A binder for the bacterial transcription elongation factor GreA faces a mixed surface, where acidic side chains lie close to exposed nonpolar ones. Covering nonpolar groups is usually favorable, but taking water away from a carboxylate is costly unless a polar partner replaces it. The binder here was a nanobody, mutated in successive designs, each built on and compared with the best so far, the incumbent. All structures and effects on binding were computed, and none was measured.

The target sequence: MSNDSMLSQEGFDKLTKELEFLKGPERQRIAENIREAKSHGDLKENAMYHEAKLNQTRLESRIAELERVLMHAQIIDMEHEEGTAHLGSKIVLEDLEWGDKMKIELVGAFEADPINDLISVAAPMGAALLGKRAGEEIEVEAPAGTQKYKILSVD

The starting nanobody: QVQLVESGGGLVQAGGSLRLSCTASGRTDIVAKAAWFRQAPGKERDRVSAINWDFGLTWYHDSVKGRFTISRDNAKNTVYLQMNSLKPEDTAVYYCAALMRDSDEDNEKKTYWGQGTQVTVSS

In silico complex, binder last:
């Protein structure tokens, strides 16, 4: 169980806040949506009711997942040299092929969400960034070939 | 040969929405990165949004952040730009660009450009 619940303190706090929101306001909102769907006409009630029940199922699944992760959480605080990328670092990258500048945050595997710029330290890009400093270039292997980035800053 | 085909442009009132599509046509390709650019008359072509295909990272110009969403459909070799809350300032020709490996040309990656699709946002 040790490897799937490693979190930074910031990560733990964020998930705790999400769990509180889901168990409180969001659960209440979805319960009210179900109640309202039952009060409408048959055709409308059927579609609205089923959607609300699906959302309830998704909510309760997420709650259970968060409770498991937080119950088994191991908060880690990595030793690192000043200015080097580590768990929790916010990094600005330049894509050397097109010049795009992107801001990402290095997180643990459970927190990873590349669409929202949260990159796992265990993923190829995250692993390539660990221990690097501003000014360094990295190469990351991908199905479409090697991709090259320059680290512009590490916070 | 590979060509990018944009669609979805048109005339829309301010506050409205459009979804642009860009599909690779021709031979099969492996997309590494895709982007949308726009160019108003007399201005330089500016990058609006980009997506790193393999890692899922997205980028948005500040002027469109929160209003536009870039996404992809791997099964269709298609990238989308959902444009909401459109403003007259968004009026431009929108171009799709993609960096991809052409399966017929060894492992060399090439940047491809579409022909552009007009977006006009009226007051």
């Amino acid at each position: 169980m040790s490897n799937d619940s490693m979190l930074s303190q910031e990560g733990f706090d964020k998930l705790t806040k999400e769990l509180e929101f889901l168990k409180g306001p969001e659960r209440q909102r979805i319960a009210e949506n179900i109640r309202e769907a039952k009060s409408h006409g048959d055709l409308k009630e059927n579609a609205m009711y089923h959607e609300a029940k699906l959302n309830q199922t998704r909510l309760e699944s997420r709650i259970a997942e968060l409770e498991r992760v937080l119950m088994h959480a191991q908060i880690i605080d990595m030793e690192h040299e000043e200015g080097t990328a580590h768990l929790g670092s916010k990094i600005v990258l330049e894509d050397l092929e097109w010049g795009d500048k992107m801001k990402i945050e290095l997180v643990g595997a459970f927190e990873a969400d590349p669409i929202n710029d949260l990159i796992s330290v265990a993923a190829p890009m995250g692993a390539a960034l660990l221990g690097k400093r501003a000014g360094e270039e990295i190469e990351v292997e991908a199905p479409a070939g090697t991709q090259k980035y320059k680290i512009l800053s590490v916070d | 040969q590979v060509q990018l085909v944009e669609s979805g442009g048109g005339l829309v009132q301010a506050g409205g929405s459009l979804r642009l599509s860009c599909t690779a046509s021709g031979r099969t390709d492996i997309v590494a990165k895709a982007a949308w650019f726009r160019q108003a008359p007399g201005k330089e072509r500016d990058r609006v949004s980009a997506i790193n295909w393999d890692f899922g990272l997205t980028w948005y110009h500040d002027s469109v952040k929160g209003r536009f969403t870039i996404s992809r459909d791997n099964a269709k070799n298609t990238v989308y730009l959902q444009m909401n809350s459109l403003k007259p300032e968004d009026t431009a020709v929108y171009y799709c660009a993609a960096l991809m490996r052409d399966s017929d040309e060894d492992n060399e990656k090439k940047t491809y450009w579409g022909q552009g699709t007009q977006v006009t946002v009226s007051s």

Residues are numbered sequentially along each chain, without an antibody numbering scheme.

The first design combined A32→G + L57→S + A98→L, one mutation in each of the binder's CDRs. The starting nanobody could not be placed reliably on GreA, so the old residues had no assignable contacts. The triple mutant underperformed in silico and was dropped. Its placement was also uncertain, which left no structural explanation.

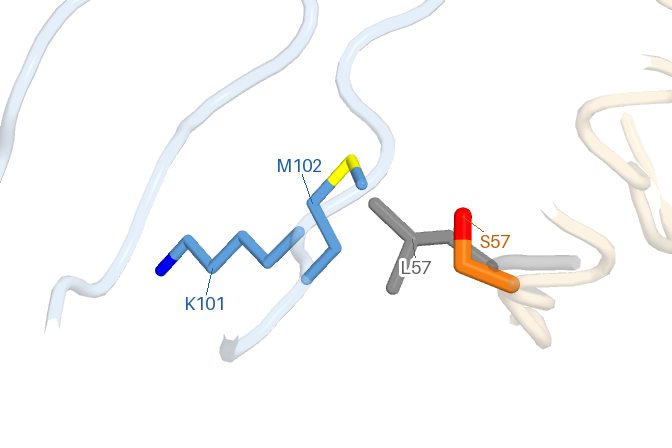
Binder L57→S near target K101 and M102, with the old binder laid onto the new pose, the old side chain gray, the new one orange and target residues blue. The close-ups each come from a single predicted structure, whose polar contacts are dashed; some don't hold up in repeat predictions, and the text doesn't count them.

Next, A32→V was made alone, at a CDR1 alanine that still had no defined partner. Predicted binding was essentially unchanged, and the starting sequence remained the incumbent. The valine rested against target A144, but that small nonpolar contact apparently added little.

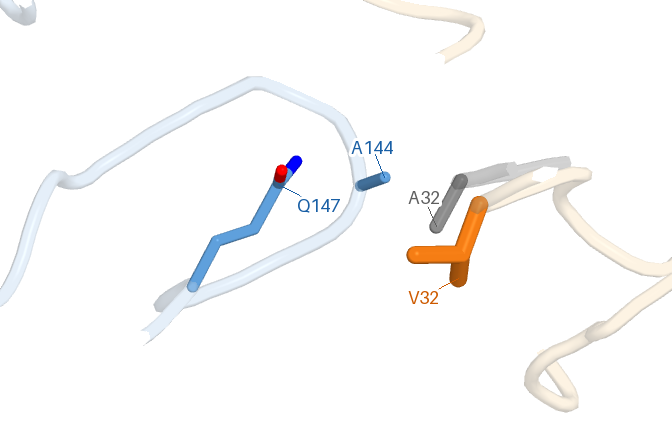
Binder A32→V with target A144 and Q147.

In CDR2, N52→Y replaced an asparagine whose contacts were likewise unknown. This design was predicted to bind far better and became the incumbent. The nanobody now had a defined position, with its Y52 hydrogen-bonding to target D95 and D100 and lying against both of them, as well as M102 and Y149. Tyrosine plausibly suited this spot because its ring could cover the methionine and aromatic surface while its hydroxyl gave the acidic residues a polar partner.

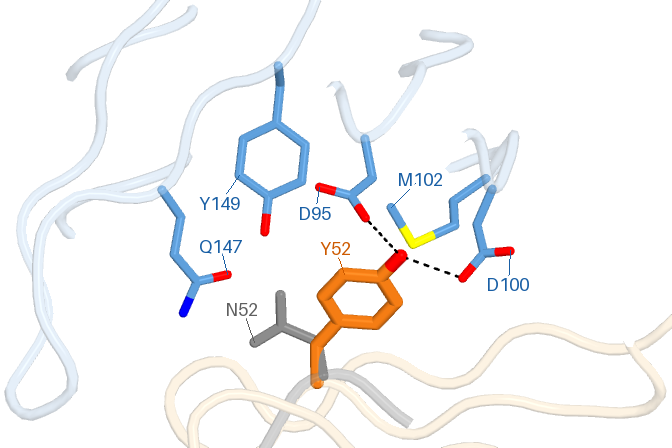
Binder N52→Y among target D95, D100, M102, Q147 and Y149.

In that complex, binder L57 sat against target M102, I104, I119 and M125, and L57→T put a shorter, more polar residue there. The predicted effect was strongly negative. No dependable complex emerged, so the threonine's contacts could not be read. Probably this wholly nonpolar patch needed the reach of leucine and offered nothing to a hydroxyl.

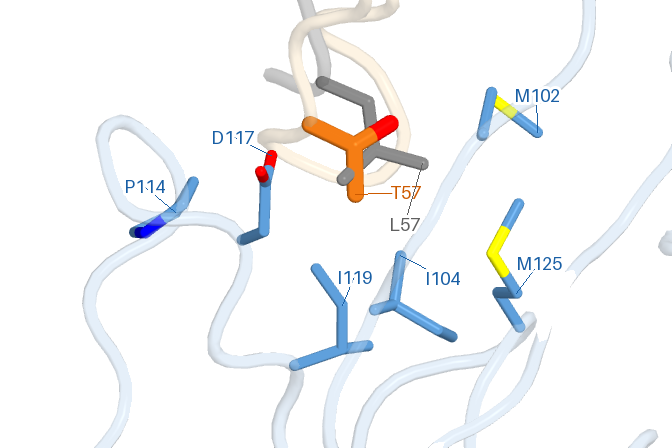
Binder L57→T beside target residues including M102, I104, I119 and M125.

A98→D introduced a charge at a CDR3 alanine that only grazed target W98. The design performed about as well as the incumbent in silico and was not retained. The aspartate made no persistent contact with GreA, suggesting that this position was peripheral enough to tolerate an acid.

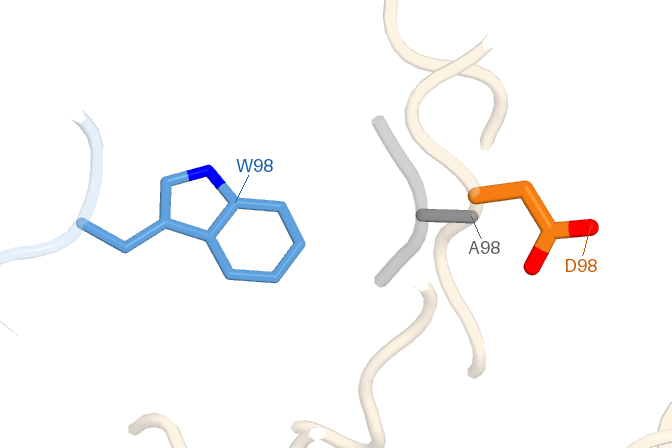
Binder A98→D next to target W98.

K33→W changed a CDR1 lysine that formed salt bridges with target D95 and E97 and leaned on E97 and W98. The mutation was predicted to weaken binding greatly, and the binder's position became uncertain. An indole cannot balance the charge of the carboxylates, and its bulk may also have been hard to fit beside the target's tryptophan.

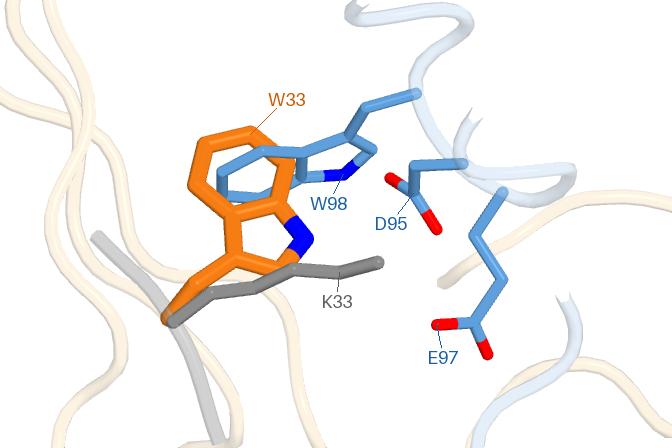
Binder K33→W with target D95, E97 and W98, the variant laid onto the earlier design's pose.

The next design was I30→A + Y52→A + F55→Y. Binder I30 had contacted target P143 and A144, Y52 had bonded to target D95 and D100, and F55 had nestled among target M125, V140, A142, Q147 and Y149. This combination underperformed badly in silico and gave no trustworthy structure. Losing the tyrosine at 52 was a likely cause, given its earlier effect, although the shortened residue 30 or the new hydroxyl at 55 could have contributed.

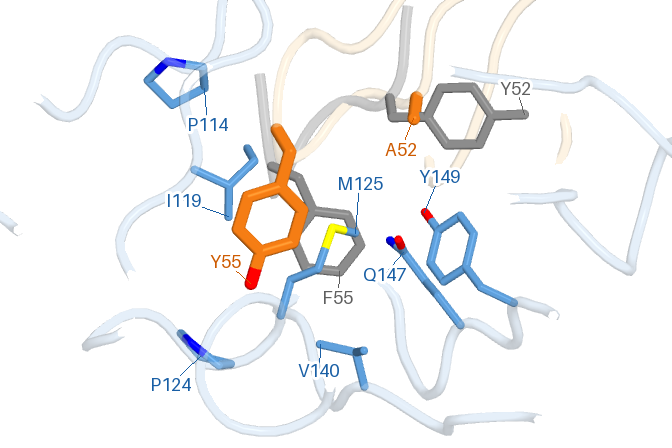
Binder F55→Y + Y52→A with target residues including M125, V140, Q147 and Y149.

D54→A removed the carboxylate from a CDR2 residue that lay along target A142 and P143 and hydrogen-bonded to the backbone of A144. The variant was predicted to bind far worse, with no well-defined arrangement on GreA. The aspartate may have mattered for its fit against that target loop, or for shaping its own CDR2 turn, as aspartates often do.

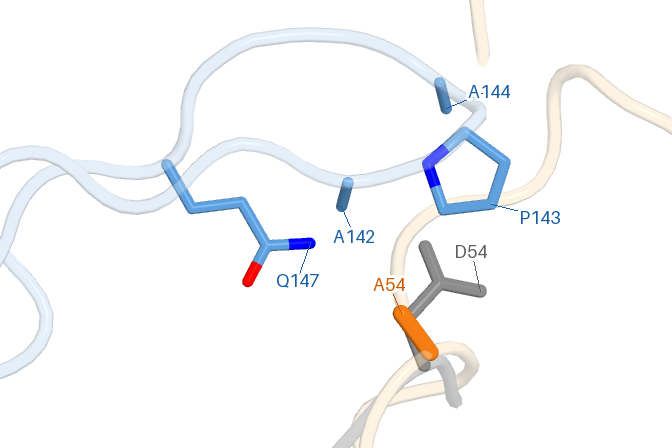
Binder D54→A beside target A142, P143, A144 and Q147.

I30→F enlarged the CDR1 residue resting on target P143 and A144. It outperformed the incumbent in silico and was carried forward with Y52. The contacts did not readily explain why, since the phenylalanine only brushed those same target residues. Elsewhere, binder A50 gained contact with target W98, while binder R47 lost its contact with target D100 and binder D54 lost its bond to the A144 backbone. A small shift of the whole interface may have been responsible.

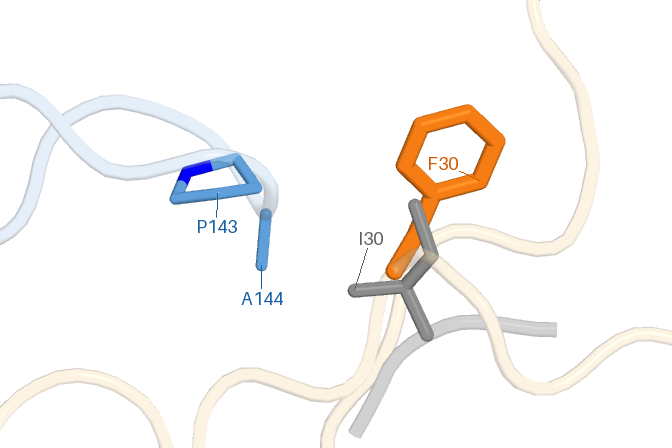
Binder I30→F with target P143 and A144.

F55→M + T58→F + W59→Y then altered much of CDR2. Binder F55 had occupied the patch around target M125, V140 and Y149, T58 had made marginal contact with target M102, and W59 had covered target D100 and M102. The predicted effect was negative and large, and the complex could no longer be modelled with confidence. Replacing two well-seated aromatics could have cost packing, or the new ring at 58 could have crowded the loop, but these effects were not separable.

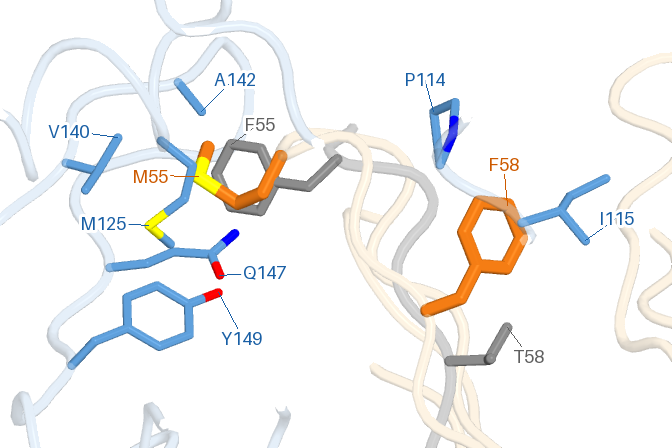
Binder F55→M + T58→F near target residues including P114, I115, M125, V140 and Y149.

In CDR3, R101→L replaced an arginine at the fringe of target P143 and A144. This was predicted to weaken binding, so the incumbent stood. The leucine only skimmed A144. Binder R47 regained target D100, and binder D54 and W59 hydrogen-bonded to the target backbone at A144 and K101, respectively. Those gains did not account for the decline, though losing a positive charge near an acidic surface might have.

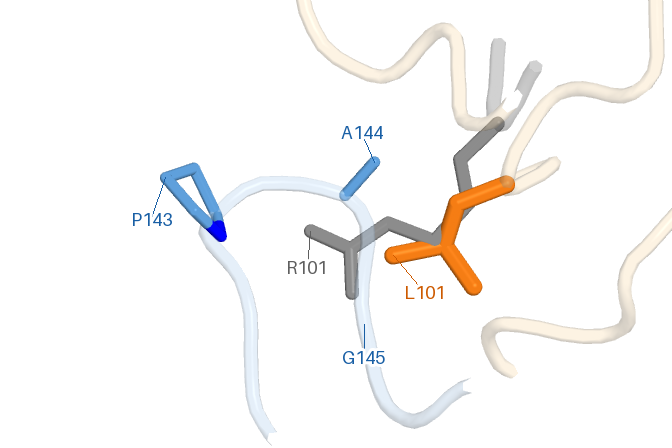
Binder R101→L beside target P143, A144 and G145.

Y52→D exchanged the binder tyrosine that linked target D95 and D100 with M102 and Y149. The design was predicted to bind much worse and had no reliable binding geometry. Aspartate removed the ring and would have brought a negative charge up to the target's carboxylates, so lost packing and repulsion probably acted together.

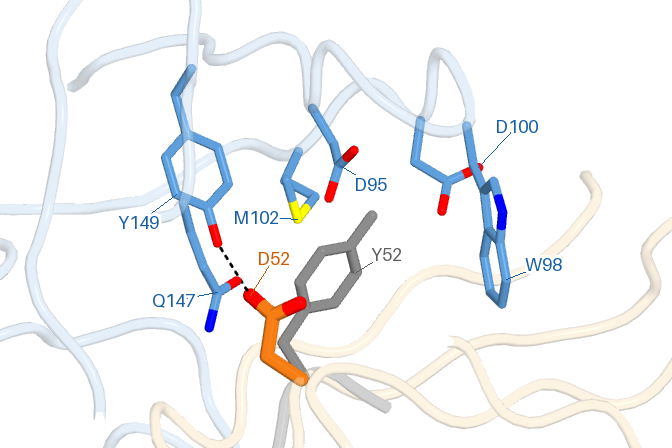
Binder Y52→D among target residues including D95, D100, M102 and Y149.

A35→Y + W59→H + L99→V involved all three CDRs. Binder A35 and L99 had both pressed against target W98, while W59 lay over target D100 and M102. Together the mutations were predicted to weaken binding severely, leaving no interpretable interface. Enlarging one neighbor of the target tryptophan and shortening another may have spoiled the fit, and histidine offered less surface at 59, but no single mutation could be blamed.

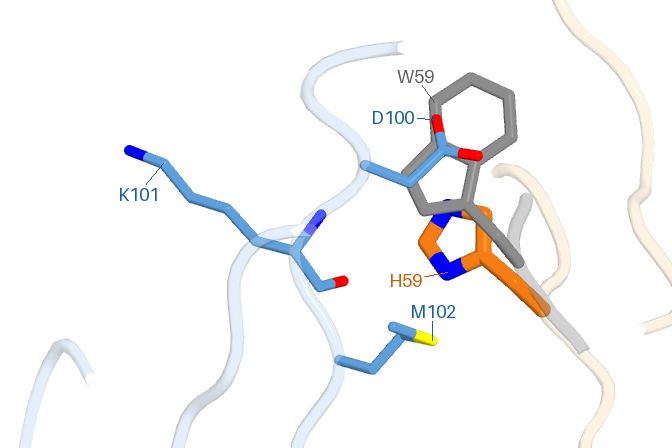
Binder W59→H with target D100, K101 and M102.

Y52→F deleted only the hydroxyl from the binder residue that hydrogen-bonded to target D95 and D100. It underperformed the incumbent by a wide margin in silico. The ring still met target D95 and M102, but the hydrogen bonds were gone, as was its packing with D100 and Y149. Binder K33 also lost its salt bridge to target E97, and binder R47 and A50 came away from target W98. New contacts, including binder L99 with target E97, evidently did not compensate. With asparagine and aspartate also inferior here, the simplest reading was that position 52 needed both ring and hydroxyl.

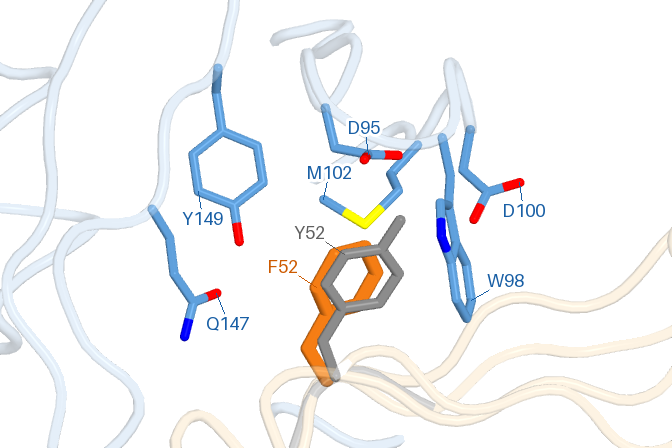
Binder Y52→F with target residues including D95, W98, D100, M102 and Y149.

V31→K placed a long cation at a CDR1 position that scarcely reached target A144. The predicted effect was sharply negative. Lysine made equally slight contact with A144, while binder Y52 stopped packing against target D100 and binder D54 recovered its backbone bond. These modest changes explained the size of the loss poorly; perhaps the branched valine had supported the shape of CDR1.

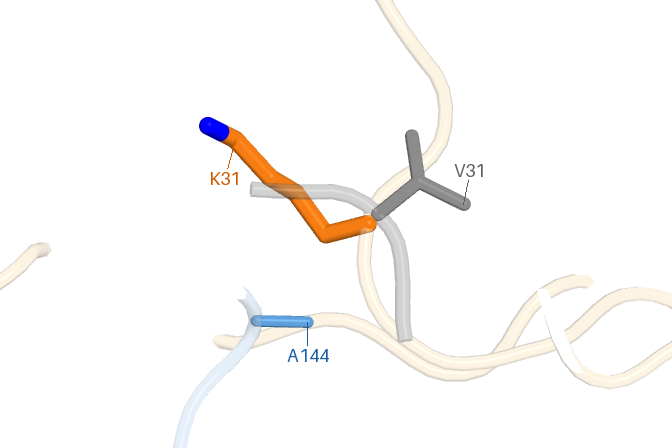
Binder V31→K near target A144.

Another design combined K33→R + R101→L + K109→R. Binder K33 had paired with target D95 and E97 beside W98, and R101 had lightly touched target P143 and A144. Binder K109, in CDR3, had formed a salt bridge with target E97 and a hydrogen bond to the T146 backbone. The design was predicted to bind better and became the incumbent. R33 kept both salt bridges and the W98 contact, L101 settled onto A144, and R109 kept the lysine's interactions while adding a bond to the A144 backbone. Binder D54 bonded to that backbone again too. Since R101→L alone had been unfavorable, one or both arginines probably supplied the gain or changed the leucine's setting. A guanidinium keeps lysine's charge and can donate hydrogen bonds over a wider span, which would suit these neighboring acceptors.

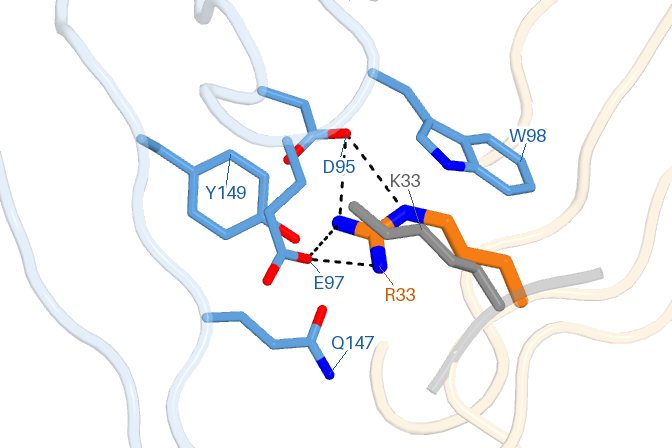
Binder K33→R with target D95, E97, W98, Q147 and Y149.

That design was the best overall, carrying I30→F + K33→R + N52→Y + R101→L + K109→R. It was predicted to bind far better than the starting nanobody, although its modelled interface was only moderately certain.

The final sequence: QVQLVESGGGLVQAGGSLRLSCTASGRTDFVARAAWFRQAPGKERDRVSAIYWDFGLTWYHDSVKGRFTISRDNAKNTVYLQMNSLKPEDTAVYYCAALMLDSDEDNERKTYWGQGTQVTVSS

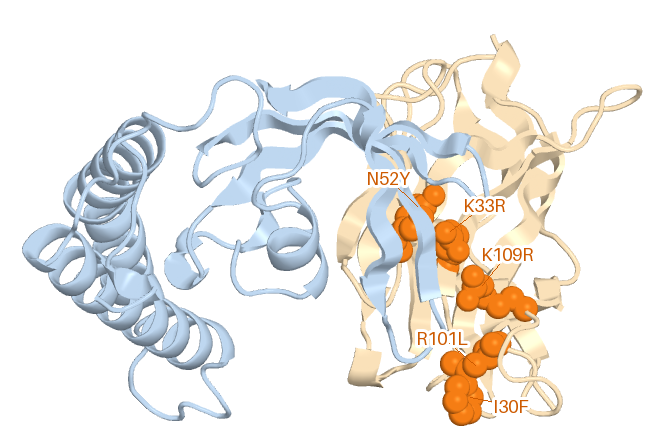
The whole final complex, with GreA pale blue, the nanobody pale orange and side chains that differ from the start as orange spheres.

Against this face of GreA, the predictions favored above all a tyrosine at binder position 52, with its hydroxyl toward target D95 and D100 and its ring against M102 and Y149. They favored cations with specific partners, at 33 for target D95 and E97 and at 109 for E97 and the nearby loop backbone, both arginines in the best design, where framework R47 also paired with target D100. Nonpolar coverage came from binder F55, L57 and W59 across the target's strands, and from A35, A50 and L99 around target W98, though among these only L57 was tested alone. Phenylalanine was preferred to isoleucine at 30, for unclear reasons. Aspartate was preferred to alanine at 54, although its backbone hydrogen bond came and went without tracking the outcomes.

The predictions argued against removing the ring or hydroxyl at 52, trading the cation at 33 for a bulky aromatic, putting a small polar residue at 57, or introducing lysine at 31. Overall, they favored a binder that covered GreA's nonpolar patches closely while giving the adjacent carboxylates a hydroxyl or a well-placed positive charge.